The target is a DUF5034 domain-containing protein from Hymenobacter.

Target sequence: MKKLWWTLLVLALAPLAAAVEGCAEKYTCNVDSSLALFDVEGLSLTAQQRGQPVAAGESVVAADLRLVLEPQVRYYSQNKGPGTWLPAAVACPPAPMPGYKGTREILDSLVVRCVYAYDASHPAGAVANDLLLQEANSQLLPAVPPRDTQPDLYPLGLRLRQAPAQPGQQQFVVRFRLTNGEFYTARTPVFTLR

Starting nanobody, numbered sequentially along the chain: QVQLAESGGGLVQAGGSLRLSCAASGRTISDYLTGWFRQAPGKERDFVAGIEDYDGSTYYADSVKGRFTITRDNYKNTLYLQMDSLKPEDTAVYYCKGYRHPEGTRNYVNVWGQGTLVTVSS

Structure prediction before any mutation:
Amino acid sequence: MKKLWWTLLVLALAPLAAAVEGCAEKYTCNVDSSLALFDVEGLSLTAQQRGQPVAAGESVVAADLRLVLEPQVRYYSQNKGPGTWLPAAVACPPAPMPGYKGTREILDSLVVRCVYAYDASHPAGAVANDLLLQEANSQLLPAVPPRDTQPDLYPLGLRLRQAPAQPGQQQFVVRFRLTNGEFYTARTPVFTLR
Amino acid sequence: QVQLAESGGGLVQAGGSLRLSCAASGRTISDYLTGWFRQAPGKERDFVAGIEDYDGSTYYADSVKGRFTITRDNYKNTLYLQMDSLKPEDTAVYYCKGYRHPEGTRNYVNVWGQGTLVTVSS
């Protein structure tokens, strides 16, 4: 897991140096009990154009549109385990980033819909996953992900693979559903897509 | 901010029925993805049923499908859970939840009620 949090930790050679300070005492290095896991508690979907958020009513060229889907998470501890005792001469390892063990949640479906008609194959309210390419791999966004797919902490970037049949209003809505039946929705503002 | 208050819990015999209410105040409940969760003693909180803010579609955990019905009354600003054919394993504290993603932001709003106890005796 690589985050801004981890980047801040890396700037110091601190794992050894920080733990050595005050090393007259024994102490527990139970960093694993802190915030190792996460659960999804929210979802955001934003529209961007050249790195800037798209405002309601703004005009956007389809080729420049980026949708950013980001699960919002709550971190929590794995079962309370015993701490690891270490001698004072041994530095504690750096704390792992929160959520480094991932989640017990499994993604059941991730459906994006266009609120307004997009083209002949996508009338108002249609599933739009086949219009969306994942930035990371240039593959279409599957509405039914591979078995045992877990939510990720990293934002998912999406691009449209084609322009709308006609310039017009658009709003994208996502439903993010977990195998336990729980689901979340998010939507972009209404903007003009051309 | 929406505020949520559950009521209608109690003791009921197996095979019985109970109706939970979740009164919302401060904001209109239809602006929220709303649902019911439950937590049995010593267990994690589980999803029970939800109703989408976008189109009002309803969703159920497999364990309650066909027995429980979620509804929303926008006039009364209240979410309901009709629980029929109750079983001892339905015994839990039931929570109402409201969720909303303000459009165009990276924010979200998550609100929980205080909970209402349902006990199903055999």
């Amino acid at each position: 897991m690589k985050k801004l949090w981890w980047t801040l930790l890396v700037l110091a050679l601190a794992p050894l140096a920080a733990a050595v300070e005050g090393c007259a005492e024994k102490y527990t290095c139970n960093v694993d009990s802190s915030l190792a896991l996460f659960d999804v508690e929210g979802l955001s979907l934003t529209a961007q154009q050249r790195g800037q958020p798209v405002a309601a009513g703004e005009s956007v060229v389809a080729a420049d549109l980026r949708l950013v889907l980001e699960p919002q998470v709550r971190y929590y501890s794995q079962n309370k385990g015993p701490g690891t005792w270490l001698p004072a001469a041994v530095a504690c390892p750096p704390a792992p980033m929160p959520g480094y063990k991932g989640t017990r949640e499994i993604l059941d479906s991730l459906v994006v819909r266009c609120v307004y008609a997009y083209d002949a194959s996508h009338p108002a309210g249609a599933v739009a996953n086949d219009l969306l390419l994942q930035e990371a791999n240039s593959q279409l966004l599957p509405a039914v992900p591979p078995r045992d797919t877990q939510p990720d902490l990293y934002p998912l970037g999406l691009r449209l693979r084609q322009a709308p049949a006609q310039p017009g209003q658009q709003q994208f809505v996502v439903r993010f559903r977990l195998t336990n039946g729980e689901f979340y929705t998010a939507r972009t503002p209404v903007f003009t897509l051309r | 901010q929406v505020q949520l208050a559950e009521s209608g819990g109690g003791l009921v015999q197996a095979g019985g029925s109970l109706r939970l209410s979740c009164a919302a105040s401060g904001r209109t409940i239809s602006d929220y993805l709303t649902g019911w969760f439950r937590q049995a003693p010593g267990k994690e909180r589980d999803f029970v049923a939800g109703i989408e803010d976008y189109d009002g579609s309803t969703y159920y955990a497999d364990s309650v499908k066909g027995r429980f019905t979620i509804t929303r009354d926008n006039y009364k600003n209240t979410l309901y859970l009709q629980m029929d054919s109750l079983k001892p394993e339905d015994t839990a504290v039931y929570y109402c939840k409201g969720y909303r993603h303000p459009e165009g932001t990276r924010n979200y709003v998550n609100v929980w009620g205080q909970g209402t106890l349902v006990t199903v005796s055999s």

Every structure and binding change described here is a computer prediction, not an experimental observation.

## Trial 1: positions 59 and 99

What happens with phenylalanine in place of the nanobody's Tyr59 (CDR2) and asparagine in place of Tyr99 (CDR3)?

Result: Predicted affinity decreases sharply, and no reliable binding arrangement emerges. Tyr59 hydrogen-bonds to target Arg175, while Tyr99 rests against target Gly42 and Tyr184. Losing either the first one's hydroxyl or the second one's ring could be responsible.

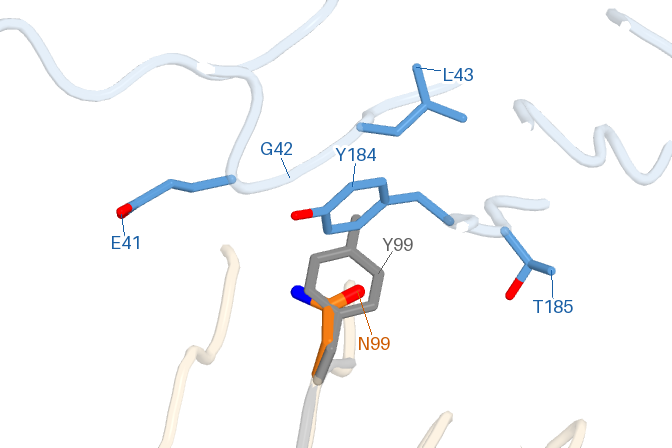
Asparagine in place of Tyr99, overlaid on the earlier pose near target Gly42, Leu43 and Tyr184, with the old side chain gray, the new orange and the target blue. Only one of the repeated predictions is pictured each time, with dashes for its possible hydrogen bonds; the text goes by what most predictions agree on, which may be fewer bonds.

## Trial 2: positions 54 and 99

How about phenylalanine in place of Tyr54 (CDR2) and tryptophan in place of Tyr99?

Result: The predicted effect is positive, making this the reference, the design to beat. Trp99 lies against target Phe183 and Tyr184, and trades a hydrogen bond with the Leu43 backbone for one with the Phe183 backbone. The binder's Tyr108 also gains contact with target Leu43 and Tyr184. Phe54 leaves target Val173 and only grazes Arg187, so the larger ring at 99 is the likelier contributor.

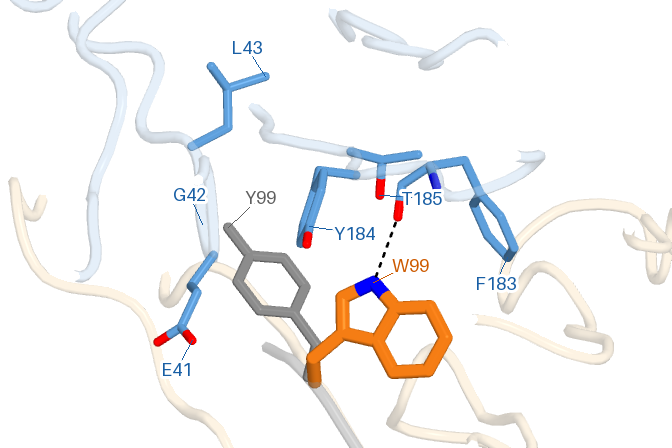
Tryptophan in place of Tyr99, with target Leu43, Phe183 and Tyr184.

## Trial 3: positions 50 and 99

What does tryptophan in place of Gly50 (CDR2) do alongside valine in place of Trp99?

Result: Predicted affinity decreases steeply, with no dependable placement. Gly50 just brushes target Phe183, and there may be no room for a tryptophan. Valine, meanwhile, cannot supply Trp99's broad aromatic face.

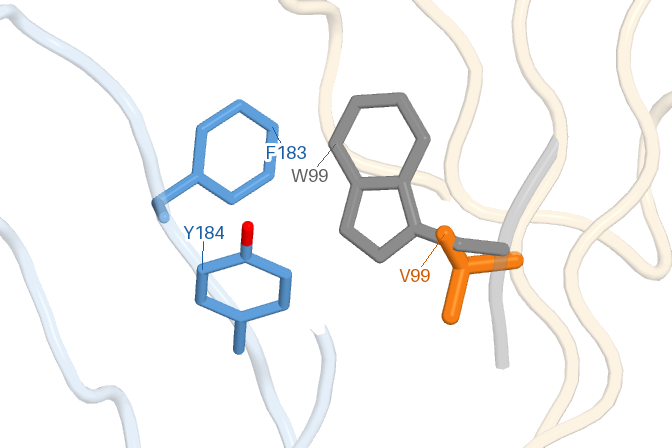
Valine in place of Trp99, overlaid on the earlier pose beside target Phe183 and Tyr184.

## Trial 4: position 104

What follows from threonine in place of Gly104 in CDR3?

Result: The predicted effect is strongly negative. Gly104 hardly touches target Pro189, yet replacing it costs the binder's Glu103, Arg106 and Asn110 their hydrogen bonds to target Gln171, Gln72 and Glu41, respectively. The loop probably needs a backbone shape that glycine adopts easily.

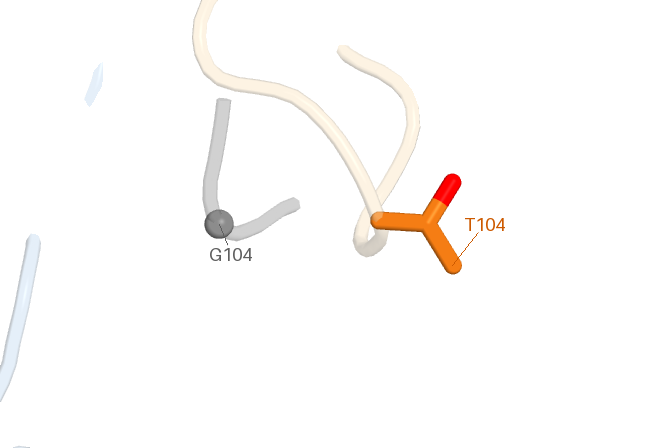
Threonine in place of Gly104, with the old binder overlaid on the new pose.

## Trial 5: positions 104 and 108

And serine in place of Gly104, with leucine in place of CDR3's Tyr108?

Result: A large decrease in predicted affinity leaves the complex poorly defined. Even serine may disturb the loop, while leucine removes a ring that covers target Gly42, Leu43, Gln72 and Tyr184.

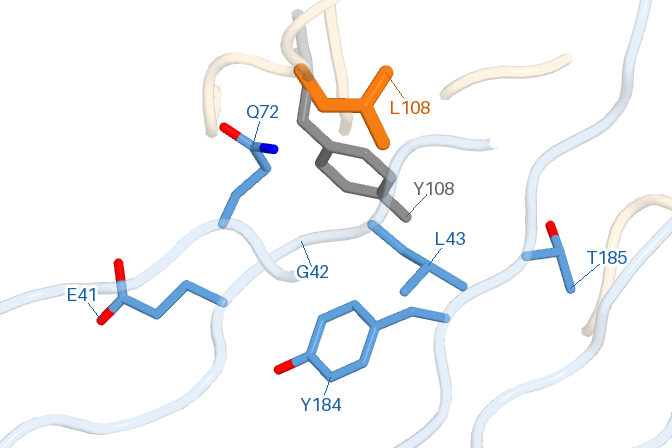
Leucine in place of Tyr108, near target Gly42, Leu43, Gln72 and Tyr184.

## Trial 6: position 101

What does glutamine in place of His101 do in CDR3?

Result: Predicted affinity increases, and this becomes the reference. Gln101 keeps histidine's contacts with target Ser44, Ala186 and the Arg187 backbone, and adds a hydrogen bond to the Leu45 backbone. Its flexible amide seems well suited to bridging two strands. The binder also gains hydrogen bonds from Glu52 to target Thr185 and between the backbones of Gly104 and target Arg187.

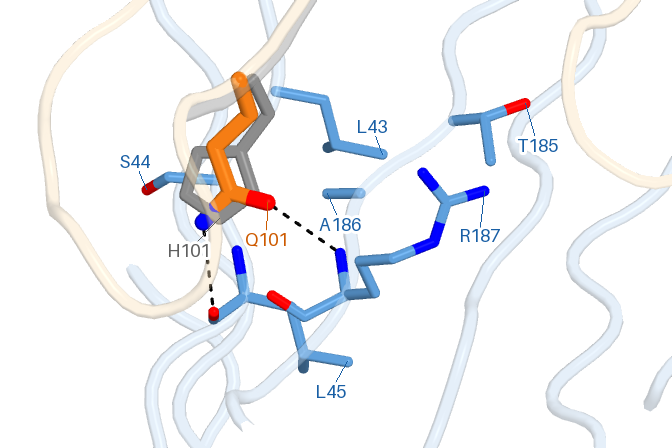
Glutamine in place of His101, among target Ser44, Leu45, Ala186 and Arg187.

## Trial 7: positions 52 and 59

How does CDR2 respond to tyrosine in place of Glu52 and leucine in place of Tyr59?

Result: The predicted effect is heavily negative, and the binder's placement becomes uncertain. Both original residues hold target Arg175, Glu52 by a salt bridge and Tyr59 by a hydrogen bond. Removing the charge and the hydroxyl together plausibly weakens that anchor.

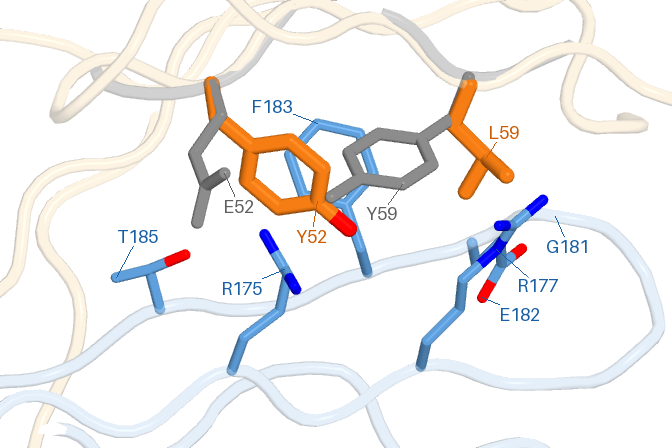
Tyrosine in place of Glu52 and leucine in place of Tyr59, overlaid on the earlier pose near target Arg175 and Phe183.

## Trial 8: positions 104 and 106

What if CDR3 has tyrosine in place of both Gly104 and Arg106?

Result: Predicted affinity decreases greatly. Position 104 loses its backbone bond to target Arg187, and uncharged Tyr106 gives up a salt bridge with target Glu70, only skimming Ser44. The binder's Glu52, Gln101 and Glu103 each lose a hydrogen bond, which new ones from Asp53 and Tyr108 apparently cannot offset.

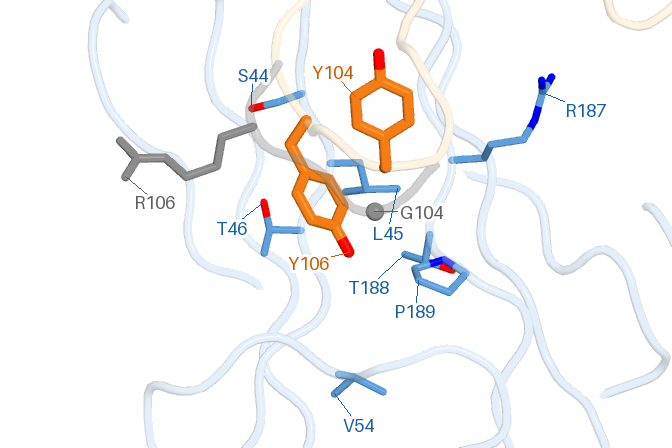
Tyrosines in place of Gly104 and Arg106, near target Ser44, Arg187 and Pro189.

## Trial 9: positions 50 and 53

What about valine in place of Gly50 and tyrosine in place of Asp53, both in CDR2?

Result: The predicted effect is sharply negative, with no convincing complex. Tyrosine cannot reproduce Asp53's salt bridge with target Arg187, and valine may crowd target Phe183.

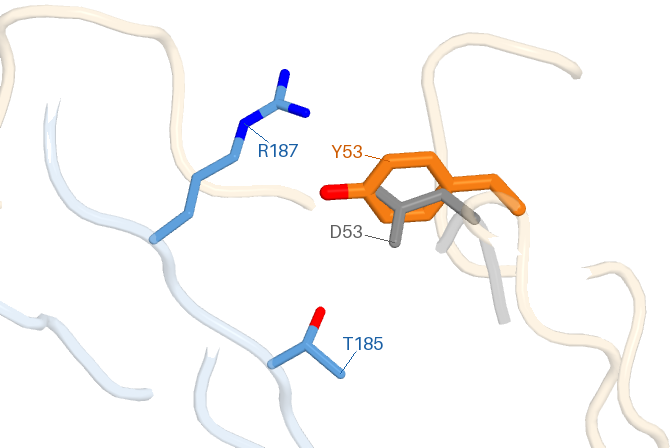
Tyrosine in place of Asp53, near target Thr185 and Arg187.

## Trial 10: positions 33 and 97

What comes of alanine in place of Leu33 (CDR1) and arginine in place of Lys97 (CDR3)?

Result: Predicted affinity increases, so both changes join the reference. Lys97 has no lasting target contact by this point, whereas the longer arginine hydrogen-bonds to target Tyr184 and the Glu41 backbone, and leans on Tyr184. Ala33 keeps target Phe183 but lets go of Tyr184 and Thr185. Arginine's reach may explain the gain, though neither change is tested alone.

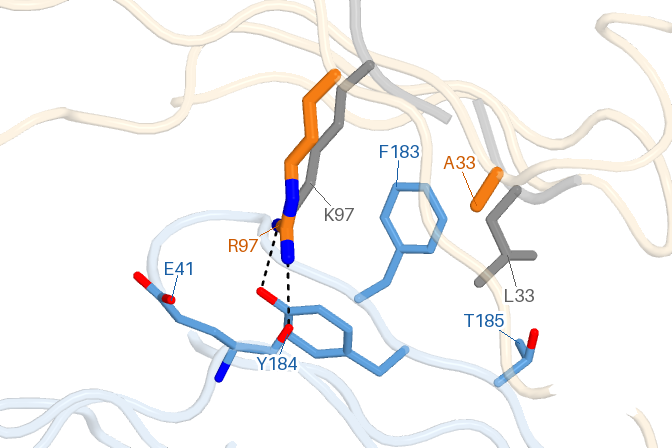
Alanine in place of Leu33 and arginine in place of Lys97, with target Glu41, Phe183 and Tyr184.

## Trial 11: positions 50 and 51

How does CDR2 fare with lysine in place of Gly50 and asparagine in place of Ile51?

Result: Predicted affinity decreases substantially, and no trustworthy arrangement appears. Both original residues only graze target Phe183. Lysine may not fit there, or polar asparagine may unsettle the nanobody's own packing.

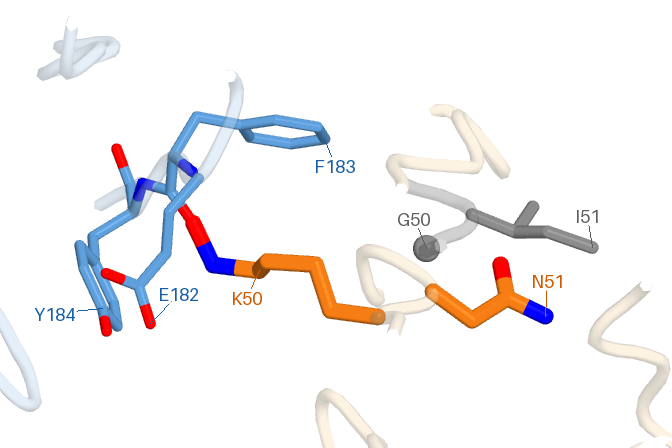
Lysine in place of Gly50 and asparagine in place of Ile51, near target Glu182, Phe183 and Tyr184.

## Trial 12: position 109

What is the effect of threonine in place of Val109 in CDR3?

Result: Predicted affinity is essentially unchanged, and the reference stays. The two side chains are similar in shape, and neither consistently touches the target.

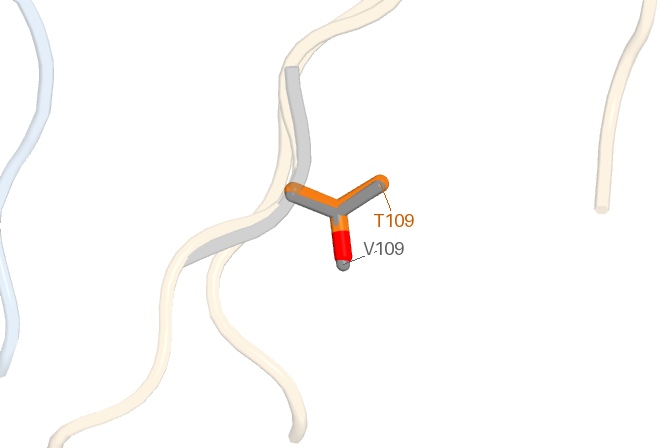
Threonine in place of Val109, with no target residue close enough to draw.

## Trial 13: positions 55 and 108

What happens with asparagine in place of Asp55 (CDR2) and leucine in place of Tyr108?

Result: The predicted effect is neutral, and neither change is kept. Asn55 loses a salt bridge with target Arg175, and Leu108 keeps target Gly42 and Gln72 but not Leu43 or Tyr184. Those contacts appear dispensable here, suggesting that Ser104 was the main problem in trial 5.

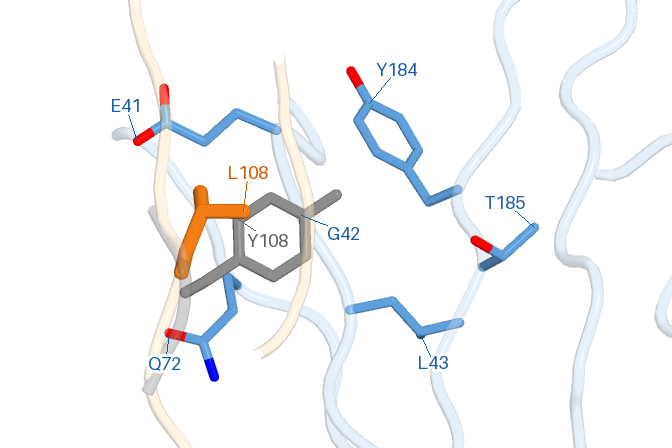
Leucine in place of Tyr108, with target Gly42, Leu43, Gln72 and Tyr184.

## Trial 14: positions 54 and 108

How about leucine in place of Phe54 and phenylalanine in place of Tyr108?

Result: The predicted effect is positive, giving a new reference. Phe108 retains tyrosine's packing and adds target Glu41, so the hydroxyl seems unnecessary. Leu54, like its predecessor, scarcely touches target Arg187. These small differences do not establish which change helps.

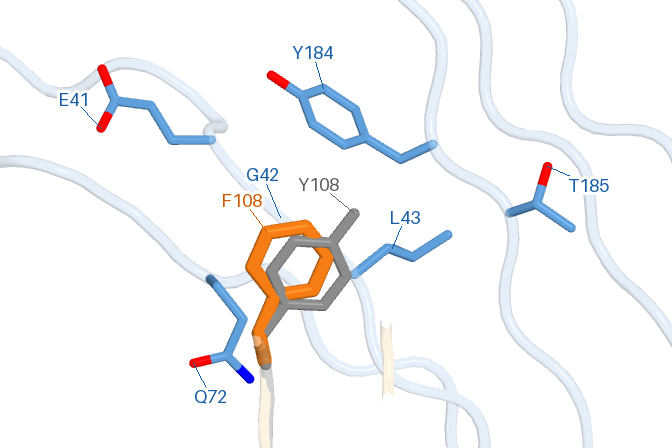
Phenylalanine in place of Tyr108, among target Glu41, Gly42, Leu43, Gln72 and Tyr184.

## Trial 15: position 59

What does arginine in place of Tyr59 do?

Result: Predicted affinity holds about level, so Tyr59 stays. Arg59 trades the hydrogen bond to target Arg175 for a salt bridge with target Asp108 and a bond to the Glu182 backbone. However, it sits near the like-charged target Arg177, and the binder's Asp53 loses its salt bridge. Gains and losses may cancel.

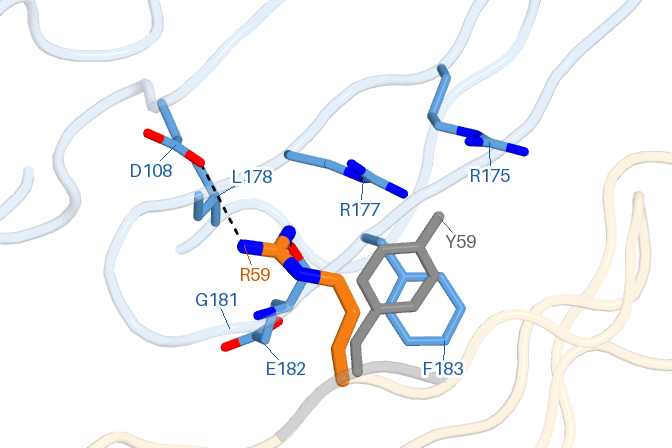
Arginine in place of Tyr59, with target Asp108, Arg175, Arg177 and Glu182.

## Trial 16: positions 33 and 54

What follows from isoleucine in place of Ala33 and glutamate in place of Leu54?

Result: There is a large decrease in predicted affinity, and both are discarded. Ile33 adds packing against target Tyr184 and Thr185, and Glu54 forms a salt bridge with target Arg187. The contacts do not explain the drop.

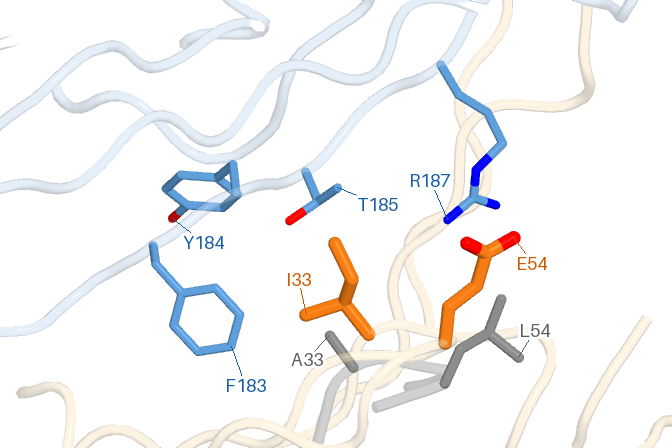
Isoleucine in place of Ala33 and glutamate in place of Leu54, with target Phe183, Tyr184, Thr185 and Arg187.

## What the predictions favor

The best design is the one from trial 14, carrying Ala33, Leu54, Arg97, Trp99, Gln101 and Phe108. Its predicted affinity is far above that of the starting nanobody.

Final sequence: QVQLAESGGGLVQAGGSLRLSCAASGRTISDYATGWFRQAPGKERDFVAGIEDLDGSTYYADSVKGRFTITRDNYKNTLYLQMDSLKPEDTAVYYCRGWRQPEGTRNFVNVWGQGTLVTVSS

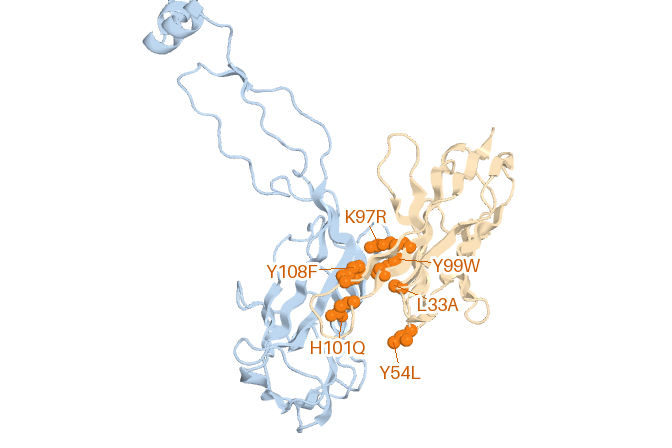
The final complex, with the target pale blue, the binder pale orange and the changed side chains as orange spheres.

The predictions favor aromatic packing around the target strand running from Gly181 to Arg187. On the binder, framework Phe37 and Phe47 cover target Glu182, while Trp99 and Phe108 meet target Tyr184. Long polar side chains, Arg97 and Gln101, reach exposed target backbone, and Gln101 is the only gain traced to a single change.

Complementary charges surround this core. The binder's Glu52 and Tyr59 hold target Arg175, Asp53 pairs with target Arg187, and Arg106 pairs with target Glu70. Binder positions 55 and 109 look more forgiving.

The predictions argue against replacing Gly104 and, on evidence from paired changes only, against enlarging Gly50, shrinking the ring at 99, or removing the charges at 52, 53 and 106. Extra contacts alone do not guarantee higher predicted affinity.